The nanobody covered one face of a long helix in a WXG100 family type VII secretion target from a Chloroflexota bacterium, together with a little of that protein's N-terminal loop. Serines and alanines made much of this face low and smooth, with longer polar and charged side chains standing between them. All structures and outcomes here were computed rather than measured, each effect coming from a comparison of predicted interfaces.

Target sequence: MVSMPGLGDADACDRAAGDCDRAAQQLDGPIQSLSSVRGTVSSGWQGTAADSLGQSVQDRQKTLRQAQTDLRGAASSLRAAASQIRDAYRAQQQRQAQQRSSAALSH

Starting nanobody: QVQLQESGGGLVQAGGSLRLSCAASGNVSSILSMGWYRQAPGKEREFVAGILDGRTLYADSVKGRFTISRDNAKNTVYLQMNSLKPEDTAVYYCAATFRFSGERYWGQGTQVTVSS

Backbone model:
Amino acid sequence: MVSMPGLGDADACDRAAGDCDRAAQQLDGPIQSLSSVRGTVSSGWQGTAADSLGQSVQDRQKTLRQAQTDLRGAASSLRAAASQIRDAYRAQQQRQAQQRSSAALSH
Amino acid sequence: QVQLQESGGGLVQAGGSLRLSCAASGNVSSILSMGWYRQAPGKEREFVAGILDGRTLYADSVKGRFTISRDNAKNTVYLQMNSLKPEDTAVYYCAATFRFSGERYWGQGTQVTVSS
Repeated sequence: MVSMPGLGDADACDRAAGDCDRAAQQLDGPIQSLSSVRGTVSSGWQGTAADSLGQSVQDRQKTLRQAQTDLRGAASSLRAAASQIRDAYRAQQQRQAQQRSSAALSH
Repeated sequence: QVQLQESGGGLVQAGGSLRLSCAASGNVSSILSMGWYRQAPGKEREFVAGILDGRTLYADSVKGRFTISRDNAKNTVYLQMNSLKPEDTAVYYCAATFRFSGERYWGQGTQVTVSS
């Protein structure tokens, strides 16, 4: 049994890619909030405890930026998959049309 | 920005096998997906096989007979073609798609001729 992906599968991949891009964009707010927290900690506290908290905030911010990069990479992969699915679908349609045309012309 | 060099084409009897290779050079770190297309005389270029992140996709006409694979260390994609038929006769093109931009690059093509 063969299950050829169709245009619906390609459309679903494009929608999922859009979802990934939107999720990446939604992380902008939290990243900005952590920048504000980092600024408050560095200007309002002193000593080893303030330095440790500042570093922890920075580490969390780095984690969020990495998630954005990963989500945008996933979106790129989903769009490439959709493109290959559409190419495979076109190839199938071309051959089916050719087979029907040949059958009609042969009487 | 990326060059694709196909090799491995030739003349083969029906039922035979060939293995095509496509070596990528240049900006290879930007390549996301690779695939094979073919064009017979008087026909439009058609998809044969594709590979993306280890996942493979085949046109129905070649499924079960052809296998695409990729060696990332060598930046090379392969097409193992078994049980060849005269209808597989075509110029075979390698293609690569760039990450993020979606830009596609093509090789020069390699002729595959299957005699009956």

Residues are numbered sequentially along each chain, not by an antibody scheme. In the starting model, the binder's three CDR loops lay along the target from Arg72 to Ala88. The framework took part too: binder Tyr37 and Phe47 met target Asp87, and binder Glu46 formed a salt bridge with target Arg95. Every mutation was in the binder, and each variant was made from, and compared with, the best design so far.

The first variant was Ser33→Gly + Met34→Thr, in CDR1. Ser33 had only grazed target Ala80 and Gln84, while Met34 made a backbone hydrogen bond to that glutamine. The pair was predicted to destabilize the complex greatly, and it was dropped. No reliable pose emerged. Glycine may have loosened the loop, or threonine disturbed its anchoring, but the two effects could not be separated.

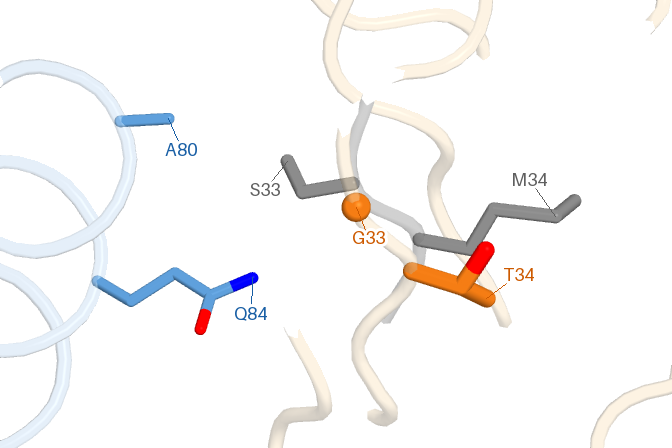
Ser33→Gly + Met34→Thr near target Ala80 and Gln84, with old side chains in gray, new ones in orange and target residues in blue. These views use one predicted model apiece and draw its polar contacts as dashes; the text counts only contacts that most of the models share.

In CDR2, Leu52→Pro + Asp53→Gln replaced a leucine resting on target Ala80 and Ala81 and an aspartate hydrogen-bonded to target Ser77. The variant came out about level in the prediction, so the starting design stayed. Proline sat against target Ala81 and Gln84, and glutamine kept the hydrogen bond while also reaching Ala81. Binder Leu32 gained target Ser77 as binder Leu57 lost Gln84, so gains and losses may have cancelled.

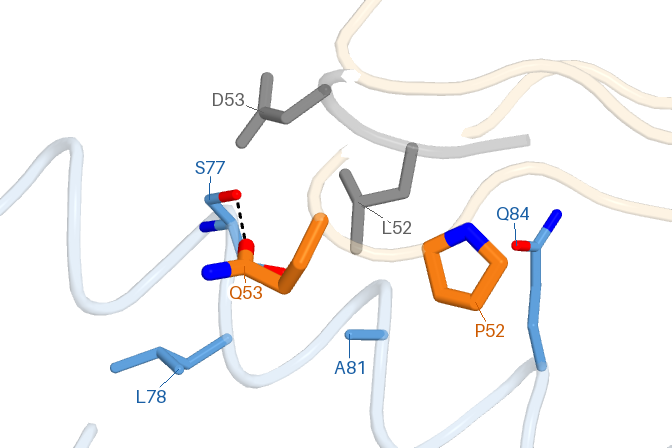
Leu52→Pro + Asp53→Gln beside target Ser77, Leu78, Ala81 and Gln84, with the old binder laid onto the new pose.

Leu52→Pro was then made alone, again removing the leucine from the two target alanines. It came out far behind in the prediction and was discarded. The binder could not be placed with confidence. Comparison with the preceding variant suggested that glutamine at binder position 53 had offset the cost of proline.

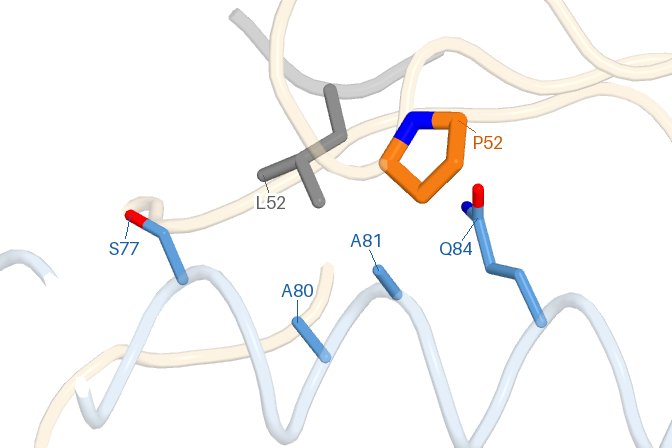
Leu52→Pro with target Ser77, Ala80, Ala81 and Gln84.

Gly50→Asp + Asp53→Thr + Arg104→Ser spanned CDR2 and CDR3. Gly50 had brushed target Gln84, Asp53 bonded to target Ser77, and Arg104 made a hydrogen bond to target Ser83 and a salt bridge with target Asp87. A large destabilization was predicted, and the set was not kept. The pose was uncertain, leaving the loss of arginine's charge as just one plausible cause.

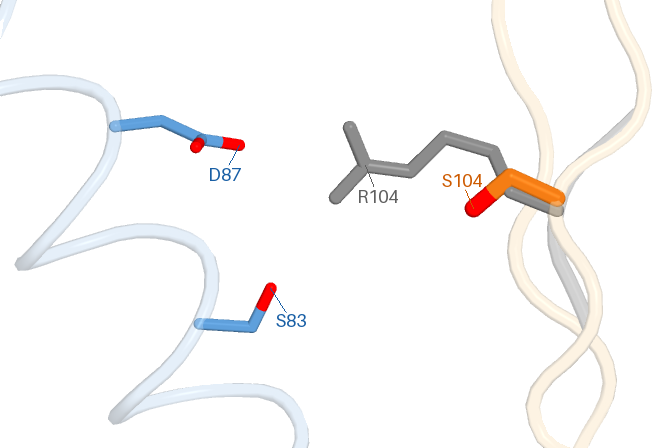
Arg104→Ser near target Ser83 and Asp87, with the variant laid onto the earlier design's pose.

Gly50→Asn changed only the glycine lying just within reach of target Gln84. This too fell far behind the starting design in the prediction, with no dependable pose. Both variants that put a side chain here fared badly, which suggested that there was little room for one.

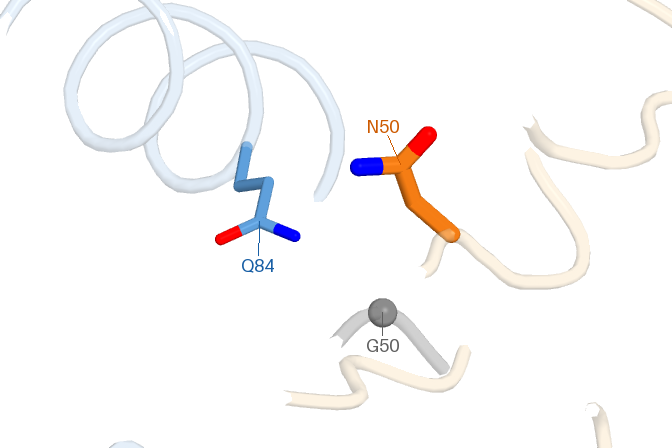
Gly50→Asn next to target Gln84.

Next came Asp53→Gln + Phe100→Tyr. The aspartate had bonded to target Ser77, while Phe100 in CDR3 lay across target Arg72, Gly73 and Ser76, with a backbone hydrogen bond to that last serine. The pair was predicted to stabilize the complex and became the best design so far. Both new residues made the same contacts as the old ones, so the contacts did not explain the gain, and neither mutation could claim it alone.

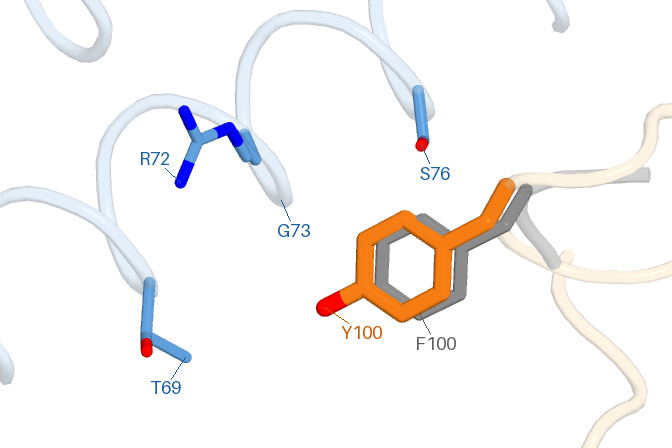
Phe100→Tyr with target Thr69, Arg72, Gly73 and Ser76.

Tyr100→Arg exchanged the ring covering target Arg72, Gly73 and Ser76 for a flexible, positive side chain. The variant came out behind in the prediction, and tyrosine stayed. The new arginine found no lasting contact, although binder Arg99 picked up a backbone hydrogen bond to target Ser76. Losing the flat packing surface probably mattered, and repulsion from target Arg72 may have added to it.

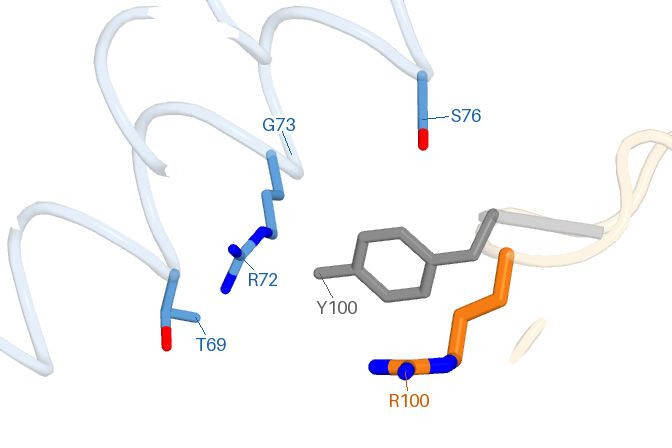
Tyr100→Arg with target Thr69, Arg72, Gly73 and Ser76.

Leu32→Gln + Ser33→Asn + Gln53→His altered CDR1 and CDR2 together. Leu32 had leaned on target Ser76 and Ala80, Ser33 skimmed target Ala80 and Gln84, and Gln53 bonded to target Ser77. The prediction put this variant far behind, and it was set aside. Without a trustworthy pose, the loss could not be traced to any one residue.

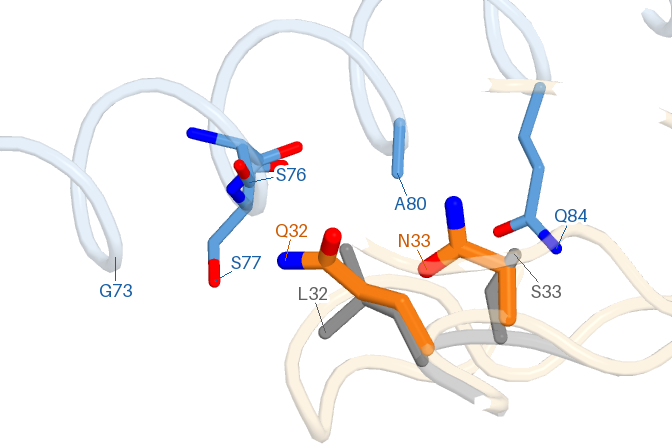
Leu32→Gln + Ser33→Asn near target Ser76, Ser77, Ala80 and Gln84, with the variant laid onto the earlier design's pose.

Leu57→Ile + Arg104→Gln involved a CDR2 leucine nestled among target Pro5, Gln84, Ile85 and Ala88, and the arginine that held target Ser83 and Asp87. Together they were predicted to destabilize the complex severely, and neither was kept. No clear placement was found. Isoleucine branches closer to the backbone and may have fitted poorly, while neutral glutamine could not have preserved the salt bridge.

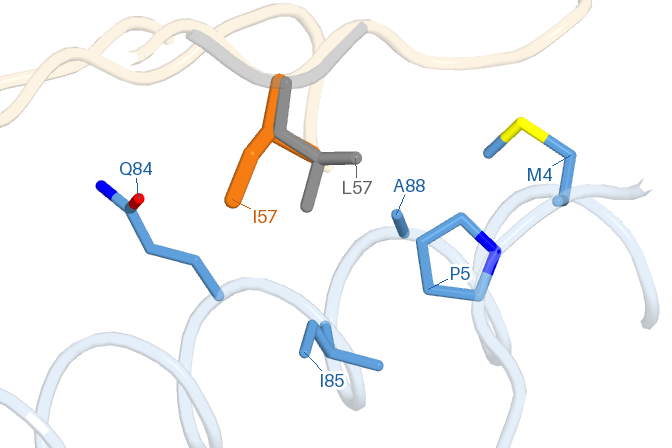
Leu57→Ile among target Met4, Pro5, Gln84, Ile85 and Ala88, with the variant laid onto the earlier design's pose.

Phe98→Val changed a CDR3 residue that had no persistent contact with the target. It came out ahead in the prediction and joined Gln53 and Tyr100 in the best design so far. Valine did not engage the target either, and binder Tyr100 even lost its contact with target Gly73. The contacts offered no explanation, though an indirect effect on loop shape was possible.

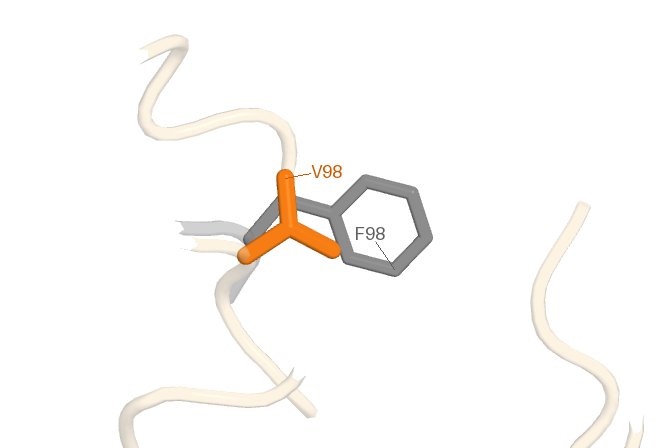
Phe98→Val, with no target residue close enough to be drawn.

On this background, Leu52→Pro again replaced the leucine over target Ala80 and Ala81. It was predicted to destabilize the complex, so leucine remained. Proline touched only Ala81, and binder Leu57 lost target Gln84. Binder Gln53 spread onto target Ser77, Leu78 and Ala81, which may have partly compensated for the shorter side chain beside it.

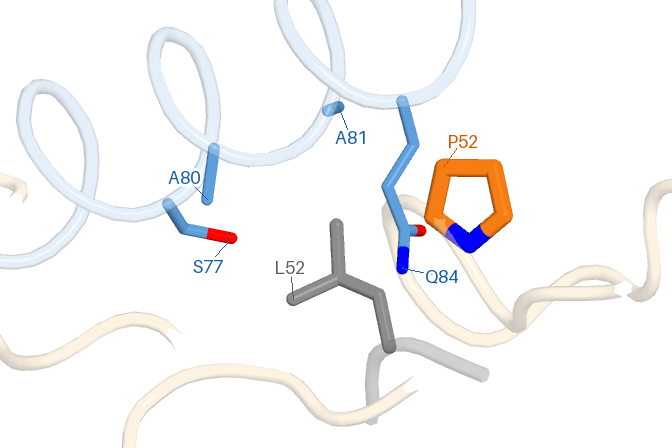
Leu52→Pro beside target Ser77, Ala80, Ala81 and Gln84.

Tyr100→Ser shortened the residue that lay against target Arg72 and Ser76 and made a backbone hydrogen bond to the latter. The predicted destabilization was large, and the mutation was dropped. Serine kept no steady hold on the target. As with arginine, the likely trouble was the absence of a broad ring to lay against the helix.

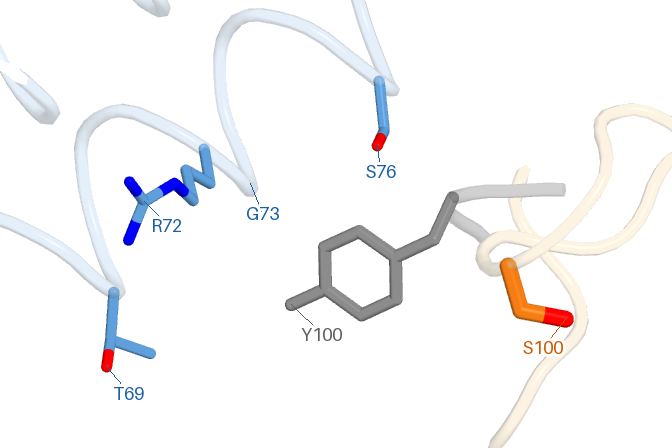
Tyr100→Ser with target Thr69, Arg72, Gly73 and Ser76.

Gln53→Leu + Gly54→Glu + Tyr100→Phe changed the partner of target Ser77, a CDR2 glycine with no regular target contact, and the ring on target Arg72 and Ser76. This combination finished far behind in the prediction and was discarded. Leucine merely grazed Ser77 and glutamate found no partner, whereas phenylalanine covered target Arg72 and Gly73 and kept the backbone bond. The lost hydrogen bond at position 53, or strain from replacing a loop glycine, seemed the likelier causes.

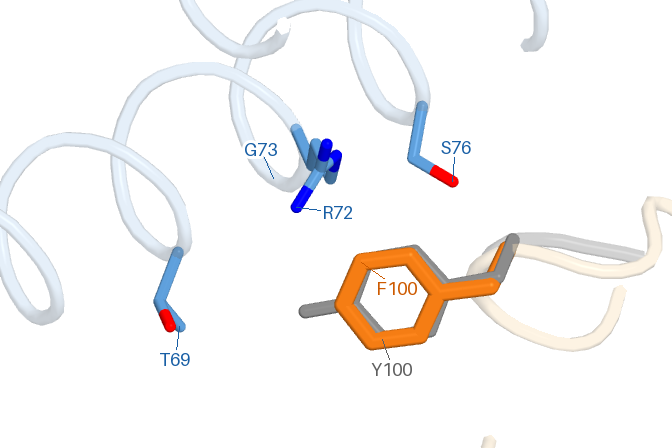
Tyr100→Phe with target Thr69, Arg72, Gly73 and Ser76.

Ser33→Asp + Tyr100→Leu replaced the serine lightly touching target Ala80 and Gln84, along with the ring on target Arg72 and Ser76. The complex was predicted to be much less stable, and neither mutation was carried forward. The pose was unresolved. A charge beside the target alanine could have been costly, as could the loss of the aromatic ring.

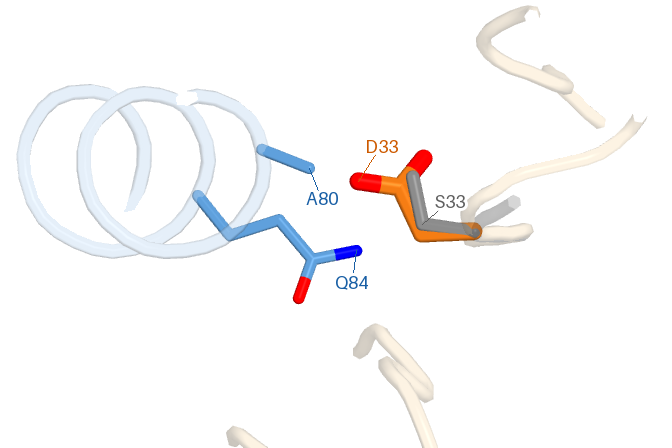
Ser33→Asp near target Ala80 and Gln84, with the variant laid onto the earlier design's pose.

Arg104→Asn changed only the CDR3 residue bonded to target Ser83 and Asp87. It came out behind in the prediction, and arginine was retained. Asparagine made neither interaction, presumably because it was too short and lacked the charge. That agreed with the earlier combinations that removed this arginine.

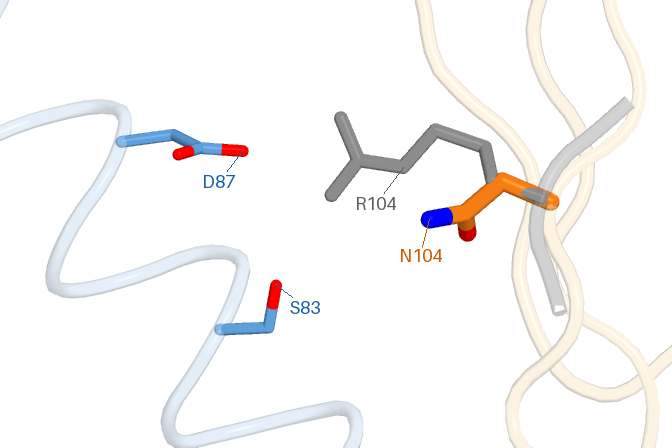
Arg104→Asn facing target Ser83 and Asp87.

In Leu32→Gln + Leu52→Pro + Ala59→Leu, the first leucine had touched target Ser76 and Ala80, the second target Ala80 and Ala81, and the CDR2 alanine nothing consistently. The trio was predicted to stabilize the complex and became the best design so far. Gln32 still lay on target Ser76 and Ala80, reached Ser77, and added hydrogen bonds to Ser76 and the Ser77 backbone. Pro52 rested on target Ala81, while Leu59 extended over target Ala91, Gln92 and Arg95.

Nearby, binder Gln53 gained a hydrogen bond to the target Ser77 backbone and binder Asp60 a backbone bond to target Gln92, although binder Leu57 and Ser61 lost packing against target Gln84 and Arg95, respectively. Since proline alone had twice been unfavorable, the new polar bonds and the leucine's wider coverage plausibly outweighed it, but no variant separated their contributions.

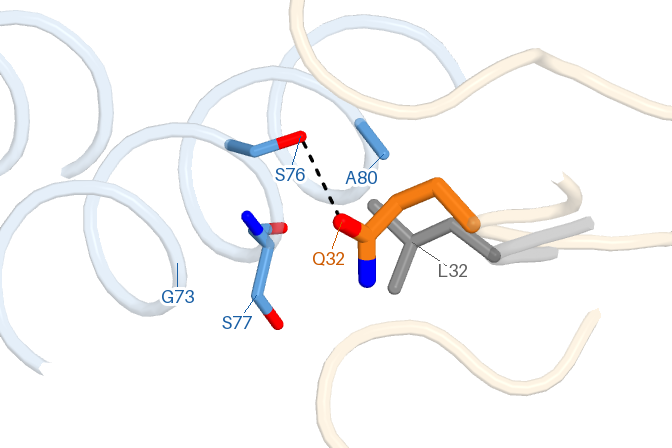
Leu32→Gln with target Gly73, Ser76, Ser77 and Ala80.

Arg99→His replaced a CDR3 residue that made only glancing contact with target Ser76. The prediction placed it behind, so arginine stayed. Yet histidine lay against target Gly73 and Ser76 and hydrogen-bonded to the serine. The added contacts did not account for the outcome.

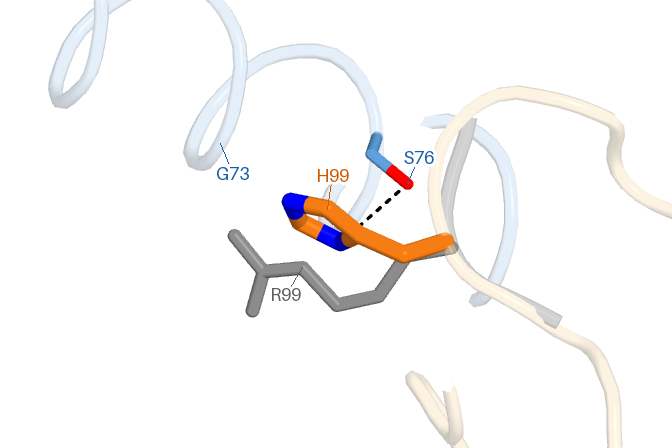
Arg99→His beside target Gly73 and Ser76.

Tyr100→Phe, on its own, removed the hydroxyl from the ring on target Arg72 and Ser76. Predicted stability was essentially unchanged, and tyrosine was kept. Phenylalanine preserved both the packing and the backbone hydrogen bond, implying that the ring mattered more than its hydroxyl. This hinted that Gln53 lay behind the earlier paired gain, although the background had since changed.

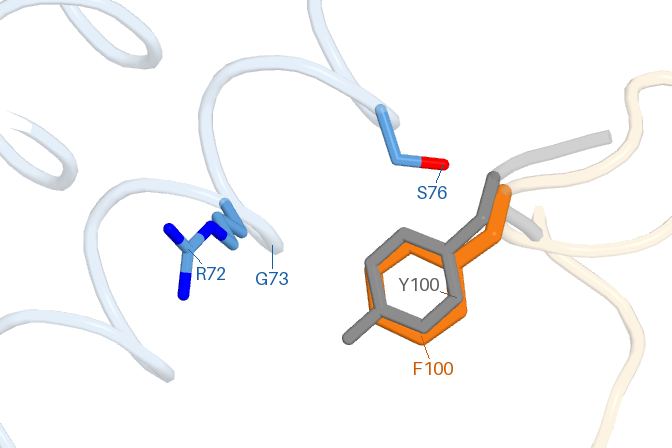
Tyr100→Phe against target Arg72, Gly73 and Ser76.

Gln53→Ser shortened a residue that bonded to both the side chain and the backbone of target Ser77 and touched target Leu78. It was predicted to destabilize the complex and was not adopted. Serine still bonded to Ser77 but lost the backbone bond and Leu78, probably for lack of reach. Binder Leu59 also lost target Gln92, and new contacts from binder Lys43 to target Gln98 and from binder Leu57 to target Gln84 apparently did not compensate.

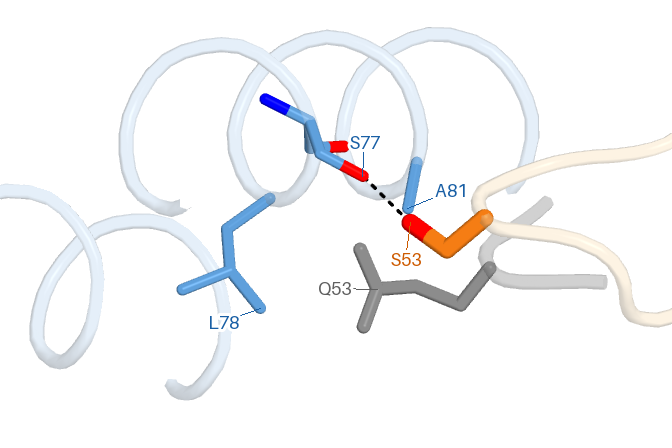
Gln53→Ser with target Ser77, Leu78 and Ala81.

The best design overall carried Leu32→Gln + Leu52→Pro + Asp53→Gln + Ala59→Leu + Phe98→Val + Phe100→Tyr. It came out far ahead of the starting nanobody in the prediction, with a confidently modelled interface.

Final sequence: QVQLQESGGGLVQAGGSLRLSCAASGNVSSIQSMGWYRQAPGKEREFVAGIPQGRTLYLDSVKGRFTISRDNAKNTVYLQMNSLKPEDTAVYYCAATVRYSGERYWGQGTQVTVSS

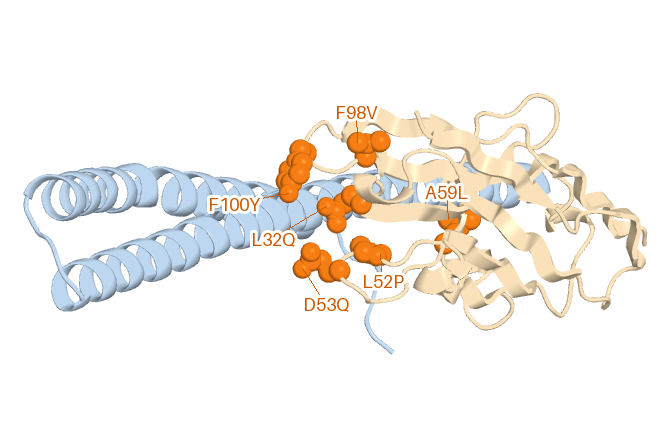
The whole final complex, with the target in pale blue, the binder in pale orange and side chains that differ from the start as orange spheres.

Taken together, the predictions favored a binder that matched the changing chemistry along this helix. Over target Arg72 and Ser76, they preferred an aromatic ring at binder position 100, either tyrosine or phenylalanine. Around target Ser76 and Ser77, they favored long, neutral hydrogen-bonding side chains: glutamine at binder position 53 and, as part of a combination, at 32. That same combination put leucine at binder position 59, over target Ala91, Gln92 and Arg95. Opposite target Ser83 and Asp87, they favored the reach and charge of binder Arg104. Binder Met34, Tyr37, Glu46, Phe47, Leu57 and Asp60 also carried the modelled interface, though none was mutated alone, and valine was preferred at binder position 98 without any steady target contact.

The predictions argued against arginine or serine at binder position 100, shorter side chains in place of Gln53 or Arg104, histidine at 99, and added bulk at Gly50. Every variant that altered binder Ser33 fell far behind, though always in company with other mutations. Proline at binder position 52 was tolerated only alongside other changes, and the predictions never favored it on its own.